# Substitutions in a minibinder against CsoR

The target is the copper-sensing transcriptional repressor CsoR from Ruegeria profundi.

Target sequence: MTLDTRNSHPQISARLKRANGHLAKVIQMLDDQAPPADIAQQLFAVEKAIAIAKRVLIYDHIEHCLSPDGQSDSPDIESLKTITKYL

Starting binder sequence: DEIEDLIALLRHFIDEIYEVAEAFANGEMSRDEAIDELEDIVKAIKRIIAYGRKRAKKSSKKEARKGAERLLNFLLEAADEAYMEALEKLNQ

Predicted structure:
């Protein structure tokens, strides 16, 4: 983690915290033997929320590395190749 | 070397355009979600191309500059084609 933090990191953290709370509710549904279709629907929503947080993280990194104002004299293109594998 | 890495990133994102269209066609994503993802992808592609053009202009070799610019222009056209095909699928 560099000192150059993005405004989006608090947003990403908030999204992940909400998804974590939602996941805990899904675990409770399993413990309560809720109908499998209801559990699957809620788990799908958690999966999508996590995927959104991941996309925000990765695209913000790309923007930071390639922005003229990002202050990277020689942007680490290999790091971009690495991080985009997780999209 | 740097330009080849950028080209690999561009090819990756062009493939992502097609994957979004397929996810929509398979019912895995709504039309609004697909539009949002396509807009993110296109924005990334344009940033990568703009950076690549800036870097190509710093090359001292005229033939290397011309070659890089031709590749970047070709990939931009490929991305535009992929985007238009994806939009057509979203409108079916």
């Amino acid at each position: 983690m560099t000192l150059d933090t993005r405004n989006s990191h608090p947003q990403i953290s908030a999204r992940l915290k909400r998804a974590n709370g939602h996941l805990a509710k899904v675990i409770q549904m399993l413990d309560d033997q809720a109908p499998p279709a209801d559990i699957a629907q809620q788990l799908f929503a958690v999966e999508k929320a996590i995927a959104i947080a991941k996309r925000v993280l990765i695209y913000d990194h790309i923007e930071h590395c390639l922005s003229p104002d990002g202050q990277s004299d020689s942007p680490d293109i290999e790091s971009l190749k690495t991080i985009t594998k997780y999209l | 070397d740097e330009i080849e890495d950028l080209i690999a990133l561009l090819r990756h994102f062009i493939d992502e355009i097609y994957e979004v269209a397929e996810a929509f066609a398979n019912g895995e994503m709504s039309r609004d979600e697909a539009i949002d993802e396509l807009e993110d992808i296109v924005k990334a592609i344009k940033r990568i191309i703009a950076y690549g053009r800036k870097r190509a202009k710093k090359s001292s070799k005229k033939e290397a500059r011309k070659g890089a610019e031709r590749l970047l222009n070709f990939l931009l056209e490929a991305a535009d084609e992929a985007y238009m095909e994806a939009l057509e699928k979203l409108n079916q």

All structures and outcomes described here are predicted by a model, and none has been measured.

## Candidate 1: F13L

F13L, in the binder's first helix, ranks about level with the starting design. Neither sequence settles into a reliable position on the target, so the smaller hydrophobic side chain is not enough by itself. The starting design is kept.

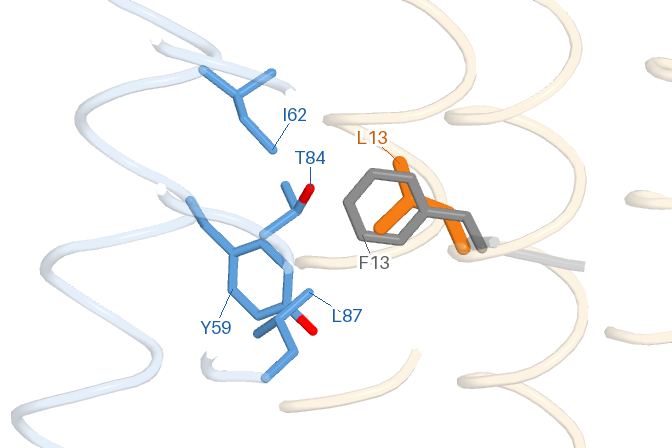
F13L near target Y59, I62, T84 and L87, with the old side chain in gray, the new one in orange and target residues in blue. In every panel, a dashed line is a polar contact in that particular model; the text follows the consensus of the predictions, so the two can differ.

## Candidate 2: K43R

K43R, in the binder's second helix, leaves the ranking essentially unchanged. One positive side chain replaces another, and the placement on the target remains uncertain. Lysine stays.

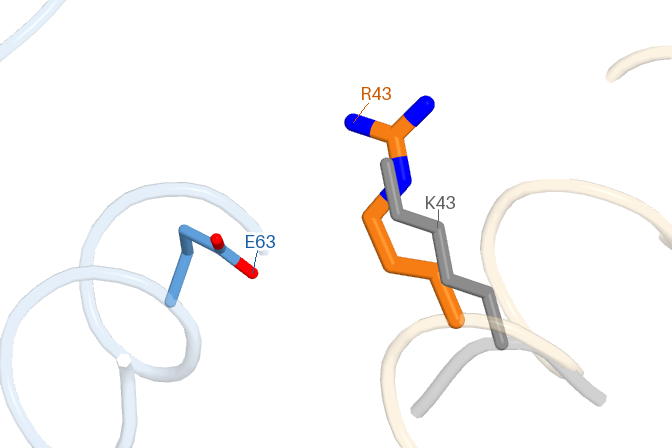
K43R near target E63.

## Candidate 3: F13L/E33D/D36N/R47L

F13L/E33D/D36N/R47L is far superior by the score and becomes the best design so far. The binder now has a well-defined placement. Its L47 packs against target E63 and L66, and its D33 forms a salt bridge with target R15. Binder L13 only grazes target Y59 and L87, while N36 has no consistent partner.

Replacing a charged arginine with leucine beside a hydrophobic target residue makes chemical sense, but the gain can only be credited to the group. All four substitutions carry forward.

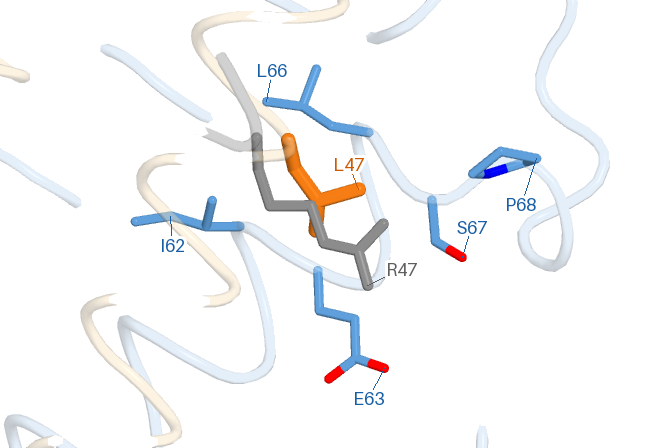
R47L near target I62, E63, L66, S67 and P68.

## Candidate 4: A44Q

A44Q ranks far lower than the best design so far. Alanine in the binder's second helix sits against target I62, and with glutamine the model can no longer place the binder reliably. The space is probably too tight for a longer, polar side chain.

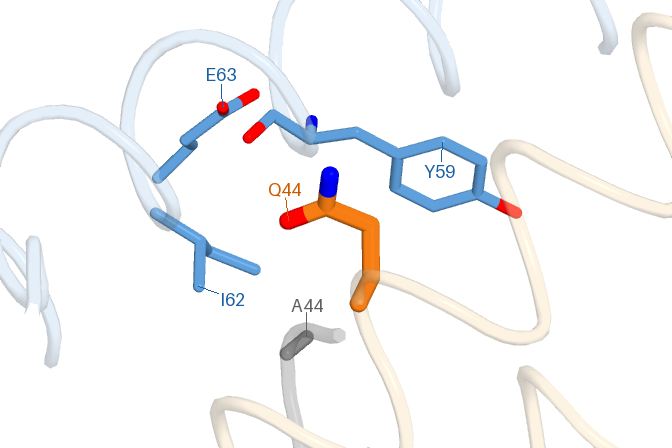
A44Q near target Y59, I62 and E63.

## Candidate 5: I48Y

With I48Y, the modelled interaction gets much weaker. Binder I48, a helical turn beyond A44, rests on target I62 and L66, whereas the tyrosine variant has no dependable binding mode. A bulky ring with a hydroxyl group likely fits poorly against these aliphatic residues.

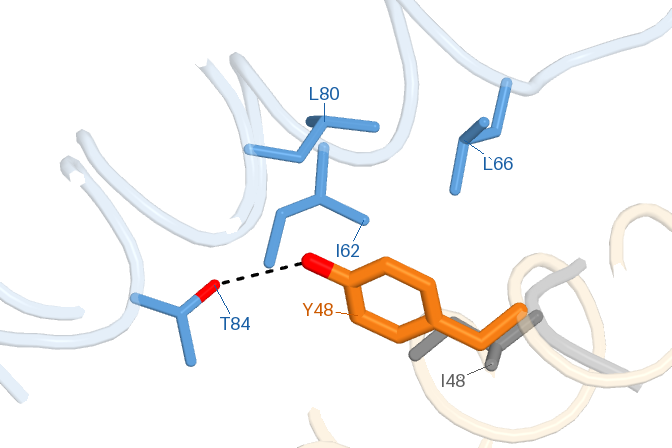
I48Y near target I62, L66, L80 and T84.

## Candidate 6: L47V

L47V is inferior by the score. Valine keeps the contact with target L66 but loses the one with E63, suggesting that it is too short to cover the same surface. Binder L13 settles onto target Y59, yet this does not make up the difference.

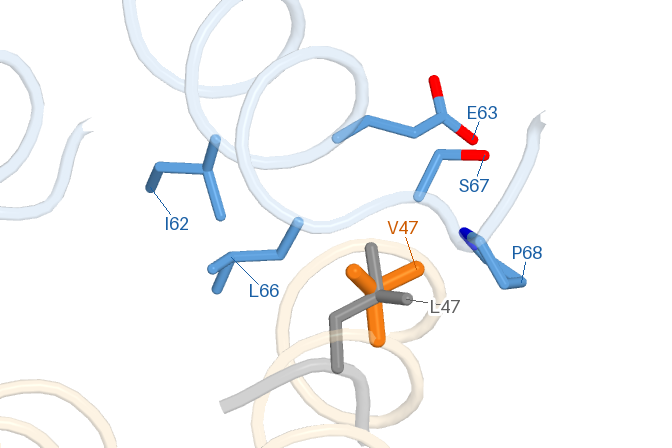
L47V near target I62, E63, L66, S67 and P68.

## Candidate 7: E28M

E28M, in the binder loop between the first two helices, ranks lower. Glutamate lies against target F44 and K48, while methionine keeps only F44. The salt bridge from binder D33 to target R15 also disappears.

Binder L6, L9 and H12 gain packing on target I77, L80 and T84, respectively. The net loss suggests that an acid near K48, and the nearby salt bridge, are worth more than this added packing.

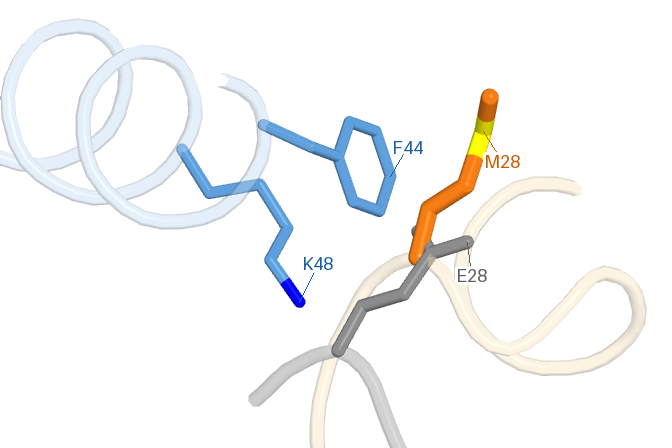
E28M near target F44 and K48.

## Candidate 8: D40G

D40G weakens the modelled interaction. Aspartate in the binder's second helix packs against target Y59, which glycine hardly reaches. Removing the side chain probably leaves the ring less covered, and glycine also tends to destabilize helices.

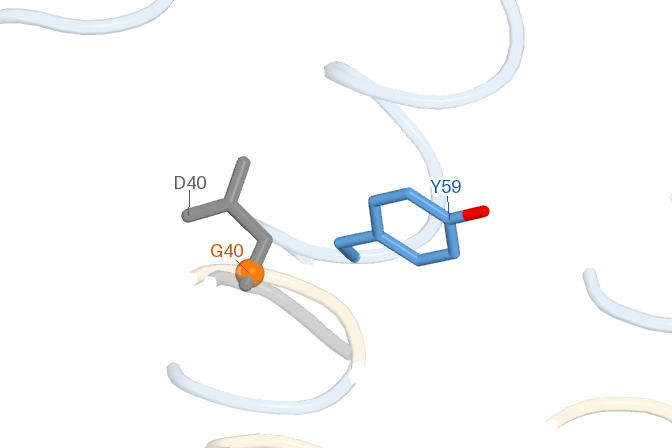
D40G near target Y59.

## Candidate 9: D5L/L9M/L13A/D40G

D5L/L9M/L13A/D40G ranks far lower, and the binder's placement becomes uncertain. The substitutions remove binder D5's salt bridge with target K81, alter the residue packed on T84, and shorten the side chains beside Y59. D40G is already unfavorable alone, but the larger drop cannot be assigned to any one change.

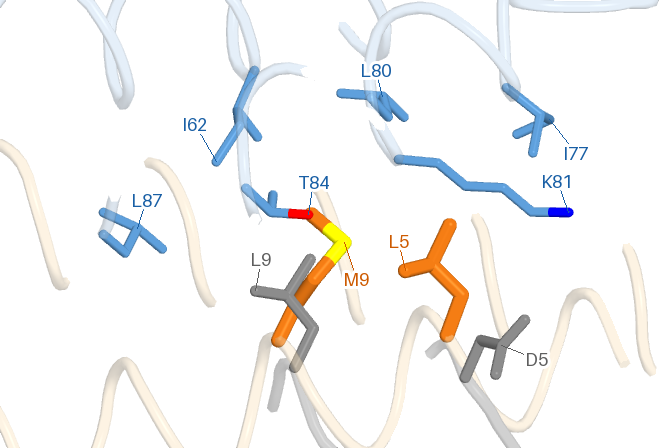
L9M and D5L near target I62, I77, L80, K81, T84 and L87.

## Candidate 10: D40E

D40E is inferior to the best design so far by the score. Glutamate still packs on target Y59, and binder L13 gains contact with that ring too. However, the longer side chain brings its negative charge close to target E63, and repulsion plausibly outweighs the added packing.

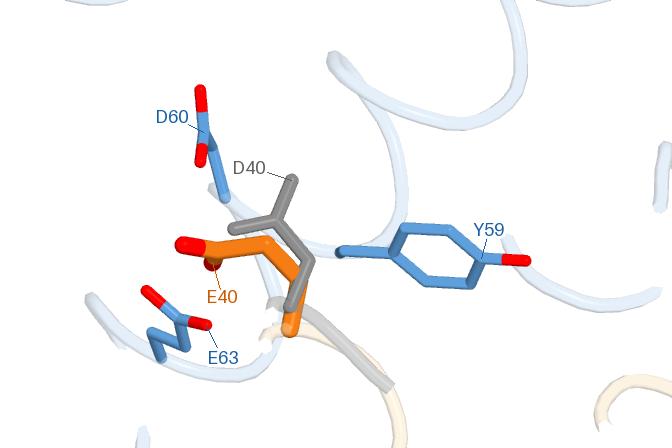
D40E near target Y59, D60 and E63.

## Candidate 11: L47K

Under L47K, the modelled interaction becomes much weaker. Lysine keeps contact with target L66 but loses leucine's packing on E63, and forms no salt bridge with it despite the opposite charge. New contacts from binder L13 to target Y59 and I62 do not compensate. Taken with L47V, this suggests the site prefers a nonpolar side chain with leucine's reach.

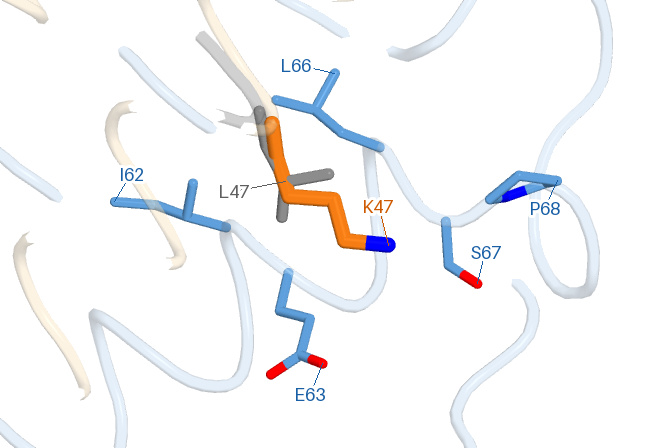
L47K near target I62, E63, L66, S67 and P68.

## Candidate 12: D5E/L9G/M29K/L47H

D5E/L9G/M29K/L47H is far inferior by the score, with no reliable arrangement of the complex. In the best design so far, binder L9 packs on target T84, M29 on I52, and L47 on E63 and L66. All of these hydrophobic side chains are replaced at once, while the acid paired with target K81 is lengthened, so their separate effects are unknown.

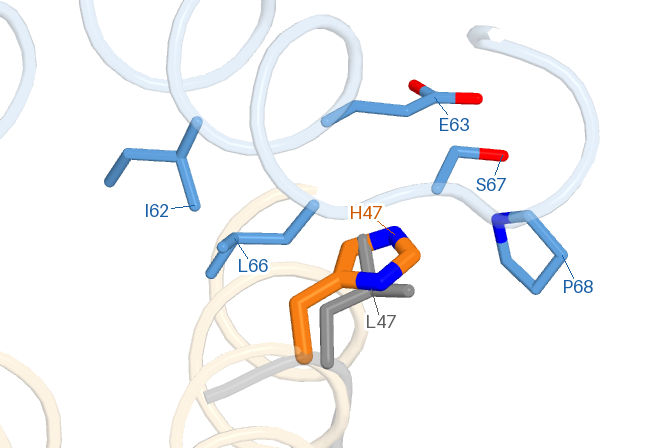
L47H near target I62, E63, L66, S67 and P68, with the variant laid onto the earlier design's pose.

## Candidate 13: L13E

L13E ranks much lower, and the model loses a clear placement for the binder. Leucine only brushes target Y59 and L87, so its direct contacts do little to explain so large a drop. One possibility is that a charge is costly in this largely hydrophobic setting.

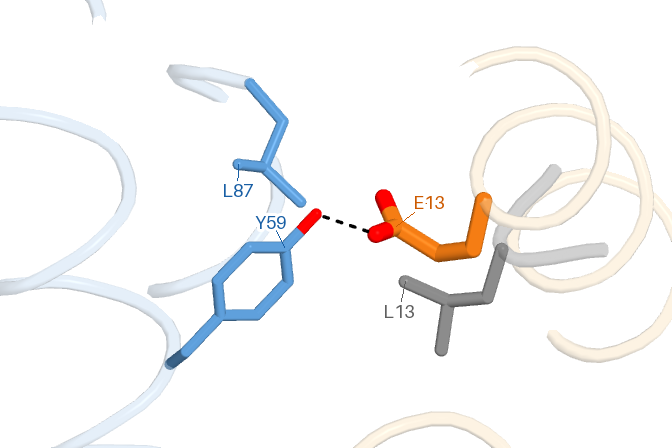
L13E near target Y59 and L87.

## Candidate 14: D40M

D40M strengthens the modelled interaction and is carried forward in the new best design so far. Where aspartate packs only on target Y59, methionine spreads across V56, Y59 and D60. Binder L13 also packs on Y59, and binder E16 makes a hydrogen bond to it.

A long, uncharged side chain appears to supply the coverage that glycine lacks without glutamate's repulsion from the target's acidic residues.

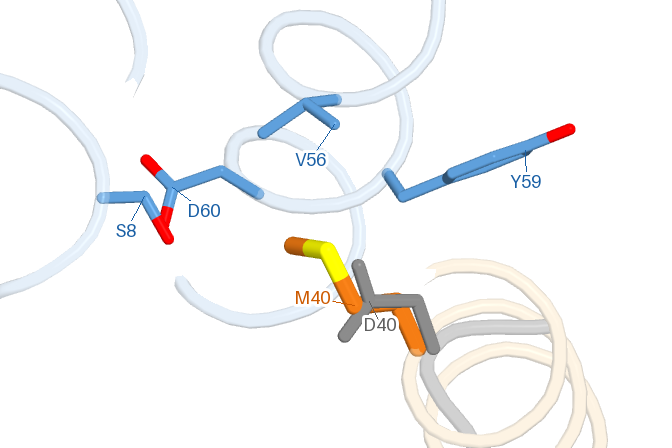
D40M near target S8, V56, Y59 and D60.

## Candidate 15: D33N

D33N ranks lower than the design carrying M40. At this position in the binder's second helix, the salt bridge to target R15 becomes a hydrogen bond. Since the two side chains are nearly the same size, the lost charge is the likely cause. Aspartate stays.

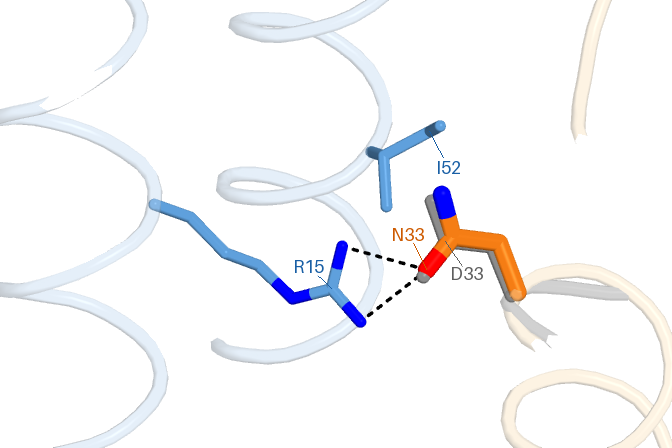
D33N near target R15 and I52.

## Candidate 16: N36E

N36E is about equal by the score. Asparagine only skims target Q11 and R15, whereas glutamate forms a salt bridge with R15. Meanwhile, binder E16 loses its hydrogen bond to target Y59. These changes may cancel, or R15 may gain little from another acid when binder D33 already pairs with it. Asparagine is retained.

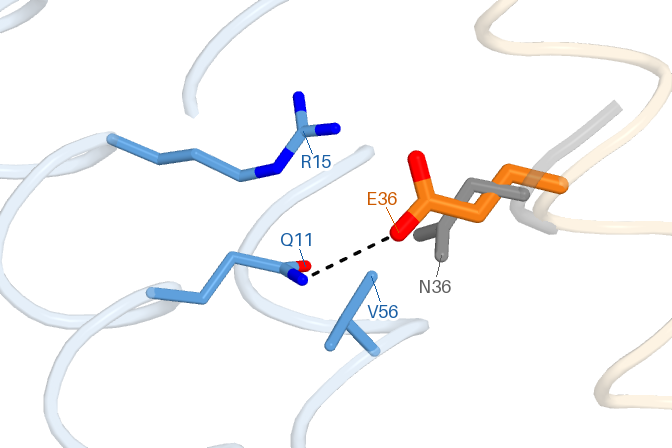
N36E near target Q11, R15 and V56.

## Candidate 17: H12K

H12K, in the binder's first helix, ranks higher and joins the best design so far. Histidine packs on target L87, while lysine lies against both T84 and L87. No new salt bridge appears, so the benefit probably comes from lysine's flexible hydrocarbon chain covering more of the target helix.

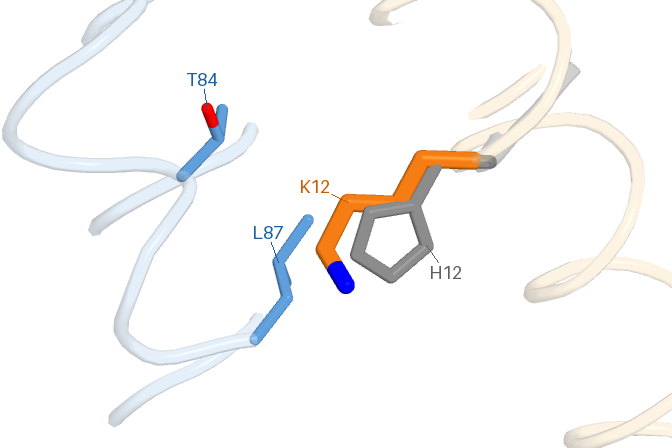
H12K near target T84 and L87.

## Candidate 18: L9I

With L9I, the modelled interaction stays about as strong as in the design carrying K12. Both side chains pack on target L80, but isoleucine trades T84 for K81. Farther away, binder E28 loses its salt bridge with target K48. The position seems to tolerate either hydrophobic shape, and leucine stays.

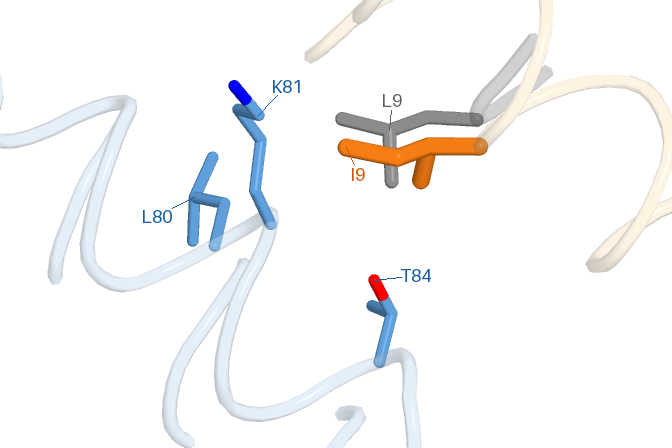
L9I near target L80, K81 and T84.

## Candidate 19: E16F/D33N/L47Y/I48W

E16F/D33N/L47Y/I48W ranks far lower and leaves the binder without a dependable placement. It removes binder E16's hydrogen bond to target Y59 and the charge facing R15, and puts large rings where the binder meets I62, E63 and L66. Crowding would agree with the I48Y result, and D33N is unfavorable alone, but this candidate does not separate the causes.

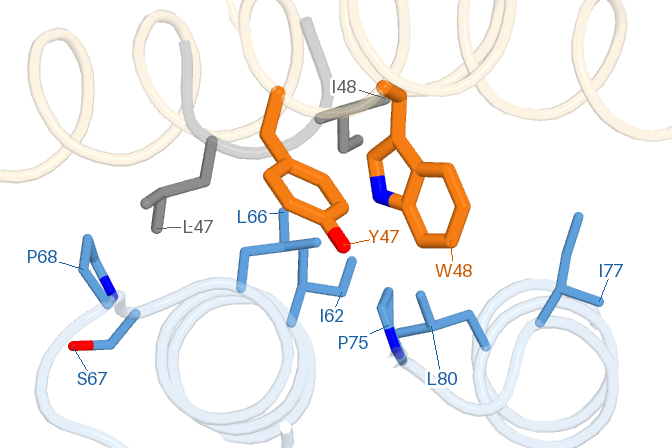
L47Y and I48W near target I62, L66, S67, P68, P75, I77 and L80.

## The final design

The best design overall is candidate 17, which combines H12K/F13L/E33D/D36N/D40M/R47L. It ranks far higher than the starting design and has a confidently predicted interface.

Final binder sequence: DEIEDLIALLRKLIDEIYEVAEAFANGEMSRDDAINELEMIVKAIKLIIAYGRKRAKKSSKKEARKGAERLLNFLLEAADEAYMEALEKLNQ

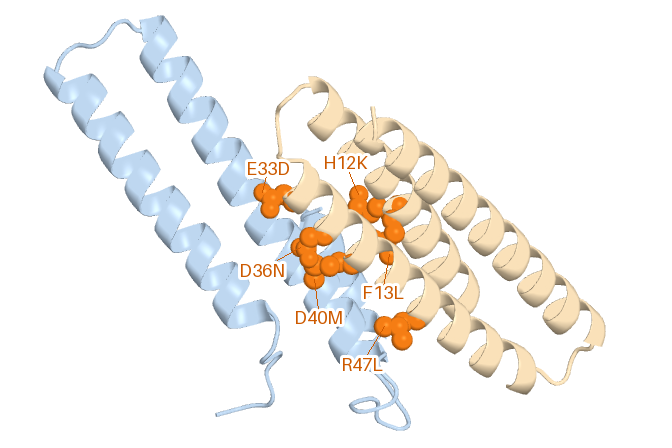
The whole final complex, with the target in pale blue, the binder in pale orange and side chains that differ from the start as orange spheres.

## What the predictions favor against CsoR

The predictions favor closely fitted, nonpolar side chains along target Y59, I62 and L66. In the binder's second helix, this means a long, uncharged methionine at 40, a small alanine at 44, leucine at 47 and isoleucine at 48. Binder I41 adds packing on Y59, and Y51 reaches L66, P75 and I77, though neither is varied here.

In the first helix, binder L13 packs on target Y59 and I62, and E16 makes a hydrogen bond to Y59. Target L80, T84 and L87 are covered by binder L9 and K12, with isoleucine about as good at 9. From the loop, binder M29 rests on target I52.

Complementary charges surround this packing. Binder D5, E28, D33 and E37 pair with target K81, K48, R15 and R55, respectively, and binder K43 pairs with E63. Single substitutions support keeping the acids at 28 and 33, while an extra acid at 36 brings no clear gain.

The predictions argue against charge at binder position 13, glycine or an acid at 40, glutamine at 44, valine or lysine at 47, and a bulky aromatic at 48. Several candidates gain contacts and still rank lower, so new packing is most promising when it preserves the existing hydrophobic fit and salt bridges.